Editing a nanobody against a Campylobacter DUF302 protein

The target was a DUF302 domain-containing protein from Campylobacter, of which this sequence may represent a single domain: MFEHSKLAKEVNLEMRDTVVVAFGAPKAGTPLMQCEPSIALELPLKMVIYKDNDSKTVVAYRDIKDIAKSYGANCDEVVNKLSAAQSNFFKAITK

The binder was a 122-residue nanobody, numbered sequentially along its chain rather than by an antibody scheme, and it began as: QVQLQESGGGLVQAGGSLRLSCAASGTIFSNQVMGWYRQAPGKEREFVATILTERIAIYADSVKGRFTISRDNAKNTVYLQMNSLKPEDTAVYYCAVIDLGNMDLARLPKYWGQGTQVTVSS

Predicted complex (target, then binder):
Amino acid sequence: MFEHSKLAKEVNLEMRDTVVVAFGAPKAGTPLMQCEPSIALELPLKMVIYKDNDSKTVVAYRDIKDIAKSYGANCDEVVNKLSAAQSNFFKAITK
Amino acid sequence: QVQLQESGGGLVQAGGSLRLSCAASGTIFSNQVMGWYRQAPGKEREFVATILTERIAIYADSVKGRFTISRDNAKNTVYLQMNSLKPEDTAVYYCAVIDLGNMDLARLPKYWGQGTQVTVSS
Repeated sequence: MFEHSKLAKEVNLEMRDTVVVAFGAPKAGTPLMQCEPSIALELPLKMVIYKDNDSKTVVAYRDIKDIAKSYGANCDEVVNKLSAAQSNFFKAITK
Repeated sequence: QVQLQESGGGLVQAGGSLRLSCAASGTIFSNQVMGWYRQAPGKEREFVATILTERIAIYADSVKGRFTISRDNAKNTVYLQMNSLKPEDTAVYYCAVIDLGNMDLARLPKYWGQGTQVTVSS
């Protein structure tokens, strides 16, 4: 995990509570990188969790379908599996 | 391998409080998402709370303001403080862990405890 608000305090800066979590499954990520090696820059997949102005917790992420499109990666089957994994992880921590 | 053991369930009157504990064993430290889920008889398992860091937790709307999830990394233990309990909180409560480094896409969360019964009488 990457705790941005904790790191900000180490340099005497204030920010809202913010963490980035990185998550992965080698069985899903490896076929994507075999299909499009440059997409390894985007792995492991990540989500940001932060407190908004109303003290509500927000979870945000980029769908791997959109990321793969920006790379021109034609790997629909593995991309769809990873997109489902992102959705399942989001649901596991929020629903 | 992760092993989880819940404790602290029981029978309590409405308005009362309970504190659940979940002791985790195996190679588990600060890089895992831990959570509580519950299942009432005849219903699907539902999300209660997850904790990502000691400062960041996510709660189901039905428990916000009444329940508090916390963790003690030195003891490898996650807690659920349940206040202002209602009869609709009656369920088996399960502790679960998501391993961020090796997720099982078919099983999220992958690791589950045995459950502890919470019964809230009116």

The site on the target was a largely hydrophobic surface formed by strand residues V19, V21, F23 and I49 and helical residues F89, A92 and I93, with the G24 loop and the charged D17 at its margins. The nanobody covered it with CDR2, CDR3 and framework residues Y37 and F47. All structures were modelled, and every verdict on binding came from a computed assessment of the interface, not a measurement. Each step edited the template, meaning the best design up to that point, and was compared with it.

1. With I58L/M103G/L108T, computed binding went down. In CDR2, I58 had rested against target I93 and T94, whereas leucine reached only I93. In CDR3, M103 had lain across target F23 and F89 and made a backbone hydrogen bond with G24; glycine merely grazed G24. T108 lost the leucine's contacts with target N88 and F89. Less hydrophobic cover probably mattered, though no single edit could be blamed, and the template was retained.

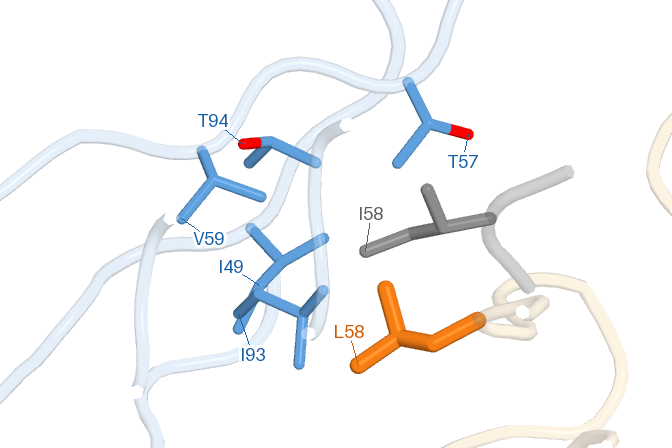
I58L beside target I93 and T94, with the old side chain in gray, the new one in orange and target residues in blue. In every panel, a dashed line is a polar contact in that particular model; some don't hold up in repeat predictions, and the text doesn't count them.

2. I98M, in CDR3, outperformed the template in silico. Isoleucine had contacted target F89, and methionine kept that contact while extending to A92. The longer, unbranched side chain presumably followed the nonpolar face of the helix more closely. This design became the template.

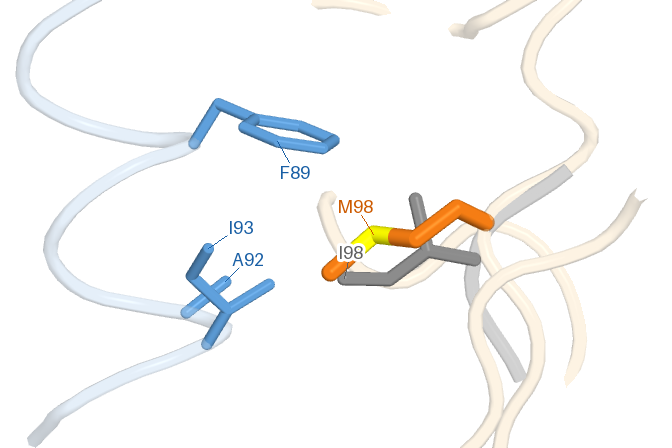
I98M with target F89, A92 and I93.

3. The predicted effect of L52F, in CDR2, was negative. Leucine had sat against target V19 and I49; the ring kept I49 and exchanged V19 for V21 and I93. Elsewhere, binder M103 lost its backbone bond with target G24, and binder R55 came near the like-charged target K9. The cost may have lain in these surrounding changes more than in the ring itself, and the edit was dropped.

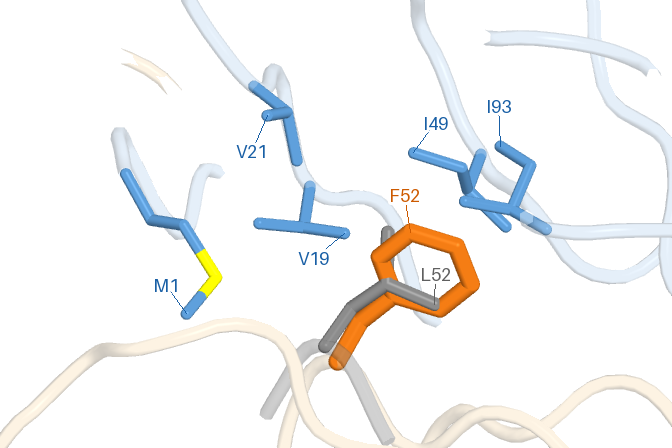
L52F among target V19, V21, I49 and I93.

4. L100V/L108R/P109G, all in CDR3, sharply reduced predicted binding. L100 had touched target M1, V21, F23 and F89 and hydrogen-bonded to G24 through its backbone, but the shorter valine held only F89. R108 gave up target N88 and F89, and G109 lost proline's faint contact with A92. Binder M103 also lost F89 and its bond to G24. The loop seemed to have loosened from the aromatic patch, and the set was discarded.

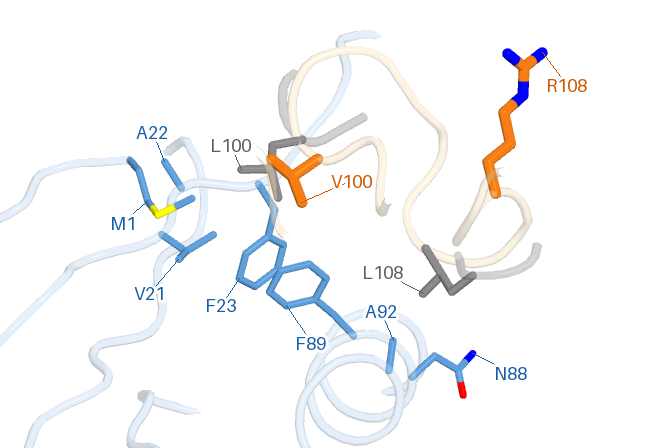
L100V and L108R with target V21, F23, N88 and F89.

5. N102G, in CDR3, made the nanobody less likely to bind, by the model. Asparagine had only brushed target G24 and P26, and glycine similarly brushed G24 and A25. The neighbouring binder M103, however, lost its backbone bond with G24. A changed loop conformation was a possible cause, and N102 stayed.

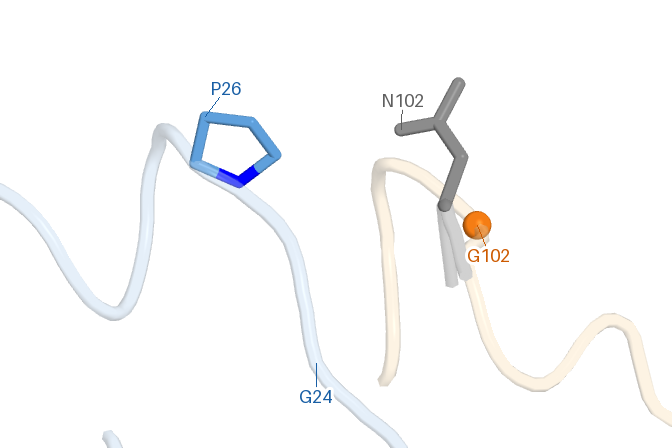
N102G near target G24 and P26.

6. A57P/I58L/N102K underperformed by a wide margin in silico. Binder P57, like alanine, scarcely met target T57. L58 kept target I93 but traded T57 and T94 for V59, while K102 gained a backbone bond with target G24. The nanobody also moved on the site, and its T50 lost a hydrogen bond to the backbone of target I93. That displacement probably outweighed the new bond, and none of the edits was kept.

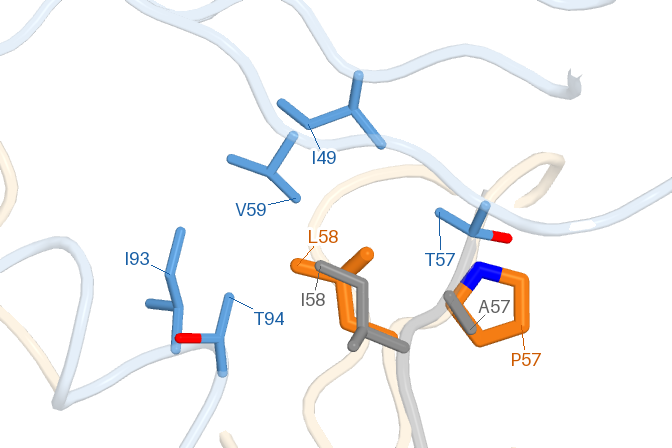
I58L and A57P with target T57, V59, I93 and T94.

7. Computed binding fell steeply with T50N, in CDR2. Threonine had both nestled against target I93 and hydrogen-bonded to its backbone. Asparagine bonded to the backbone of A92 instead and lost the nonpolar contact. New bonds from binder N31 to target M1 and A22 did not compensate, which suggested that the placement of a hydrogen bond mattered more than simply having one. T50 was retained.

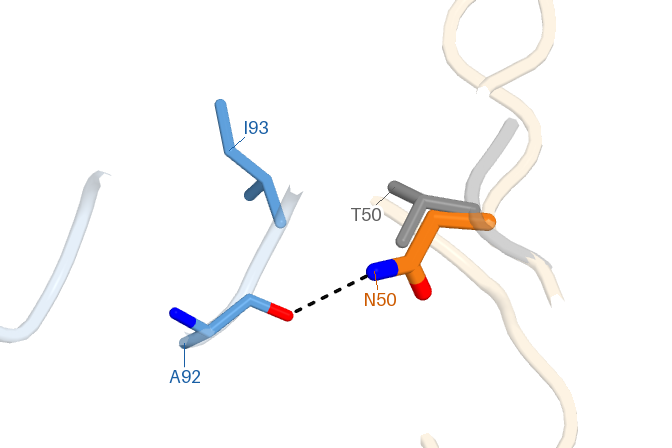
T50N beside target A92 and I93.

8. T50Y had a strongly negative predicted effect. Tyrosine lost both of threonine's interactions with target I93 and found no stable partner. In the framework, Y37 lost its bond to the backbone of target A92, and F47 came away from I93 and T94. The ring was probably too large for a spot where the nanobody lay close to the helix, so the template stood.

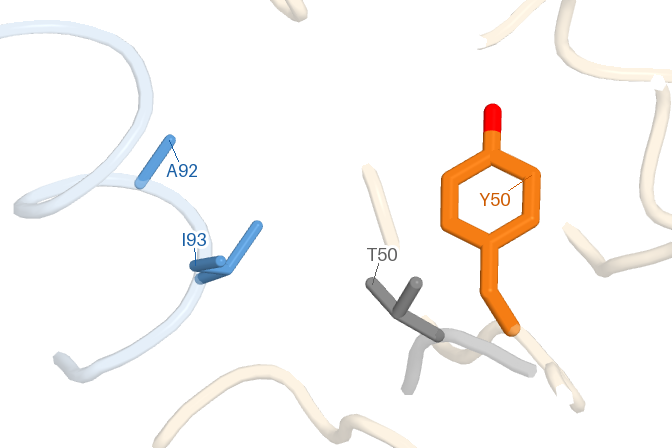
T50Y beside target A92 and I93.

9. N102K, now on its own, lowered computed binding. Lysine skimmed target G24 and P26 just as asparagine had, so the contacts did not explain the decline. The edit was set aside.

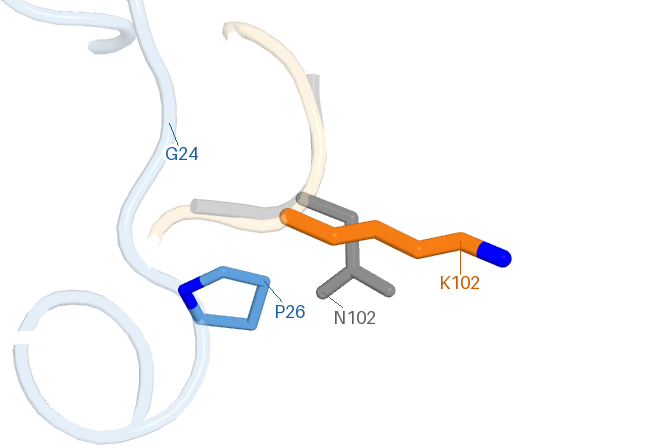
N102K near target G24 and P26.

10. Predicted binding was reduced by A57G, in CDR2. Alanine and glycine each made only glancing contact with target T57, leaving no visible reason at the interface. Alanine remained in the template.

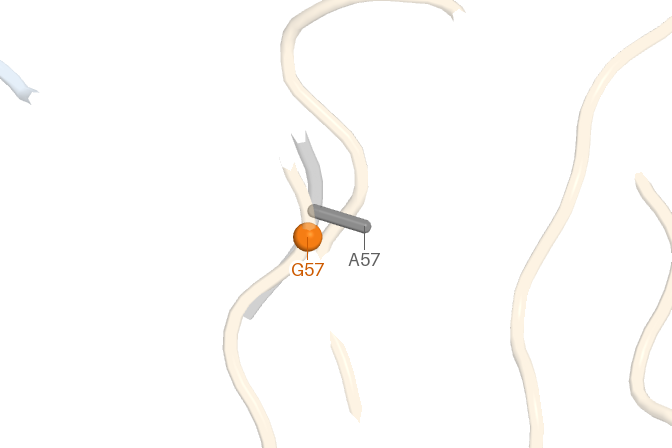
A57G, with no target residue close enough to be drawn.

11. G101S/N102S/L105E, all in CDR3, left predicted binding essentially unchanged. The serines stayed peripheral, S101 near target G24 and P26 and S102 near G24. L105 had leaned on target A25 and A85, whereas glutamate formed a salt bridge with K27. Binder D104 also gained a bond to the backbone of that lysine. Polar gains may have balanced the lost hydrophobic contact, and the template was not replaced.

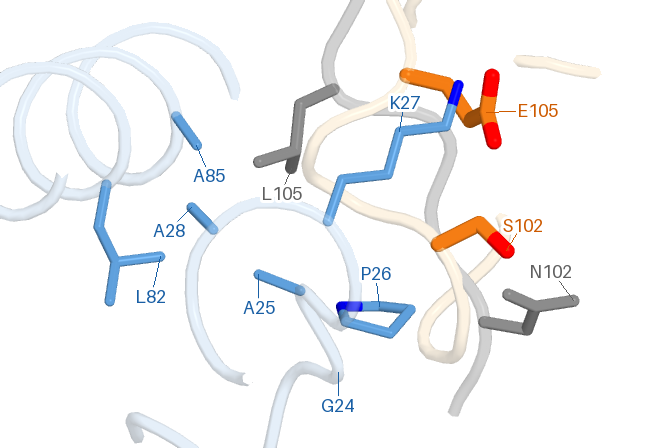
L105E and N102S with target G24, A25, K27 and A85.

12. T50M/A57H/L108F made binding much less likely, by the model. Methionine still touched target I93 but had no hydroxyl for threonine's hydrogen bond. H57 remained marginal to target T57, and F108 lost leucine's hold on target N88 and F89. The nanobody shifted, with its Y37 and F47 losing the same helix contacts as in step 8. The result fitted a need for threonine at position 50, although the edits could not be separated. All were discarded.

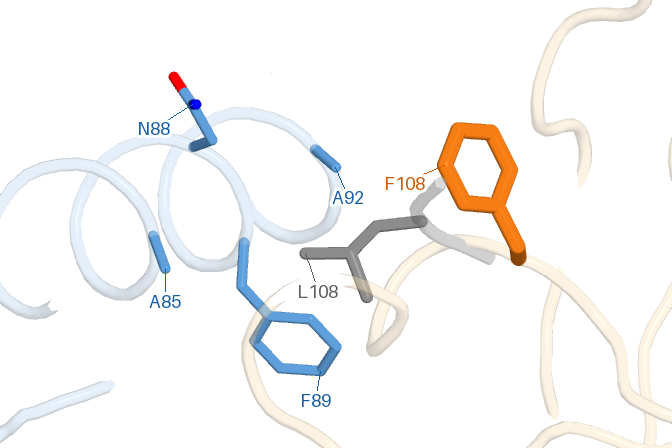
L108F with target A85, N88, F89 and A92.

13. With T50S/L52Y/A57Q, computed binding dropped a long way. Serine, despite its hydroxyl, kept neither of threonine's interactions with target I93. Y52 retained target I49 and exchanged V19 for M1 and V21, and the backbone of Q57 gained a bond to target T57. Threonine's methyl group may have been needed to seat its hydroxyl, but serine was not tested alone. The template was unchanged.

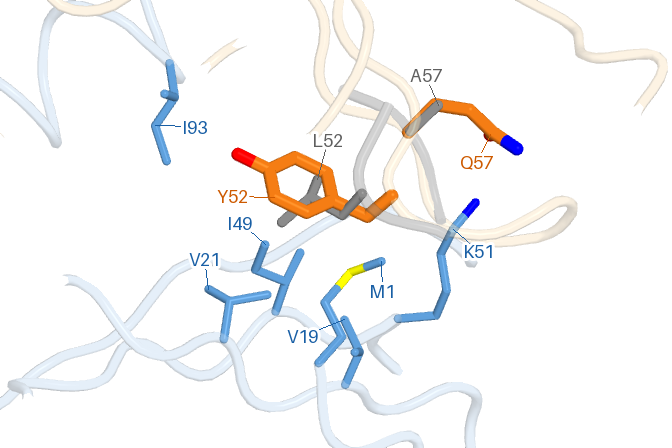
L52Y and A57Q with target M1, V19, V21 and I49.

14. F29L/L52F/G101E improved predicted binding. Position 29, in CDR1, made no lasting target contact with either side chain, and E101, like glycine, only skirted target G24 and P26. F52 kept target I49 and swapped V19 for I93, while binder N102 gained target P26 and binder L105 gained K81. Since L52F alone had been unfavorable, the benefit apparently depended on one or both companion edits, in a way the contacts did not reveal. All three entered the template.

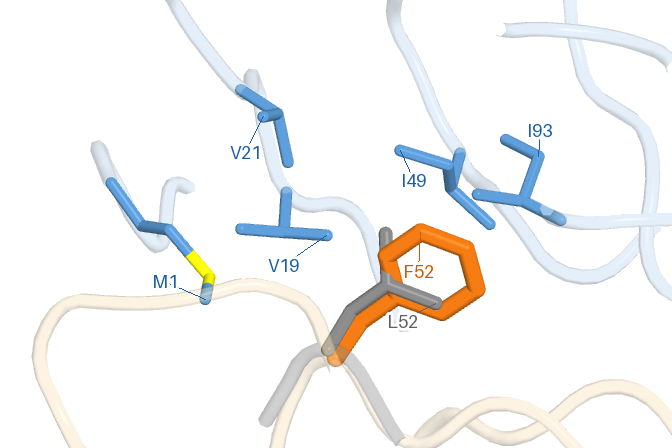
L52F among target V19, V21, I49 and I93.

15. P109A, in CDR3, had a positive predicted effect. Proline had grazed target A92, and alanine made no consistent contact, so the gain was probably indirect. Binder N102 acquired a backbone bond with target G24, M103 reached target Q86, and M98 moved from target F89 and A92 to I93. Removing the proline's constraint may have let the loop settle differently. This became the template.

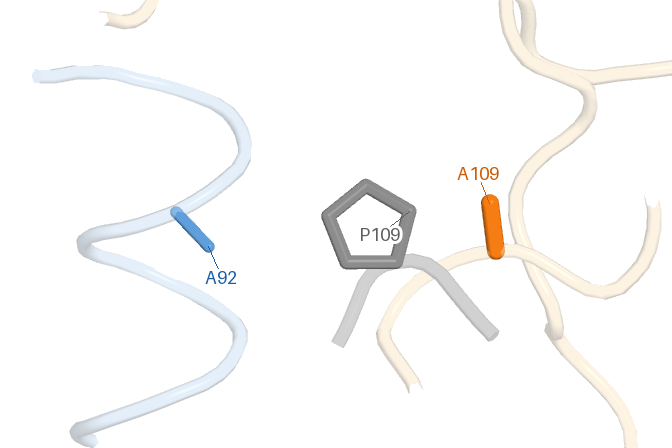
P109A near target A92.

16. F52P, in CDR2, underperformed in silico. Phenylalanine had spanned target I49 and I93, but proline reached only I49, and binder M98 lost I93 as well. Binder E54 moved away from the like-charged target E3, yet predicted binding still fell, plausibly because I93 was less well covered. F52 was kept.

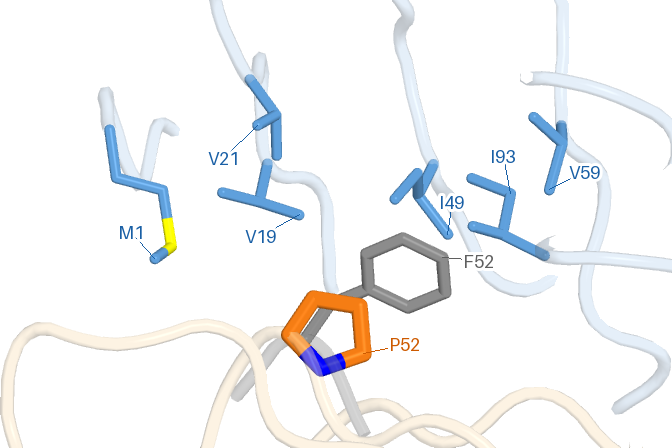
F52P among target V19, I49, V59 and I93.

The best design overall came from step 15 and carried F29L/L52F/I98M/G101E/P109A. It had a confidently modelled interface and far outperformed the starting nanobody in silico: QVQLQESGGGLVQAGGSLRLSCAASGTILSNQVMGWYRQAPGKEREFVATIFTERIAIYADSVKGRFTISRDNAKNTVYLQMNSLKPEDTAVYYCAVMDLENMDLARLAKYWGQGTQVTVSS

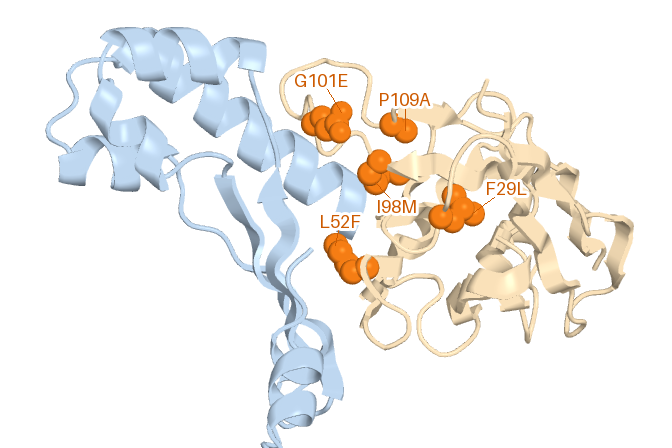
The final complex, with the target in pale blue, the binder in pale orange and the side chains that differ from the start as orange spheres.

The predictions favored a close fit to the target's helix at A92 to T94. Binder T50 was the clearest requirement, since every design that replaced it lost the hydrogen bond to I93 and fared much worse in the model. Binder Y37 and F47 flanked it, and methionine at 98 was preferred to isoleucine. On the target's strands, binder I56 covered V19 and I49 and R55 paired with D17, although neither was varied. Position 52 suited a sizeable hydrophobic residue, with phenylalanine favored only in company with F29L/G101E.

The target's F23 and F89 were best served in the model by long aliphatic side chains at binder positions 100, 103 and 108, supported by backbone bonds from CDR3 to G24. The evidence there came from combined edits. Alanine was favored over proline at binder 109. The predictions argued against replacing T50, stripping hydrophobic bulk from CDR3, or introducing proline at 52, glycine at 57, or glycine or lysine at 102. New polar contacts at the rim did not by themselves ensure better computed binding.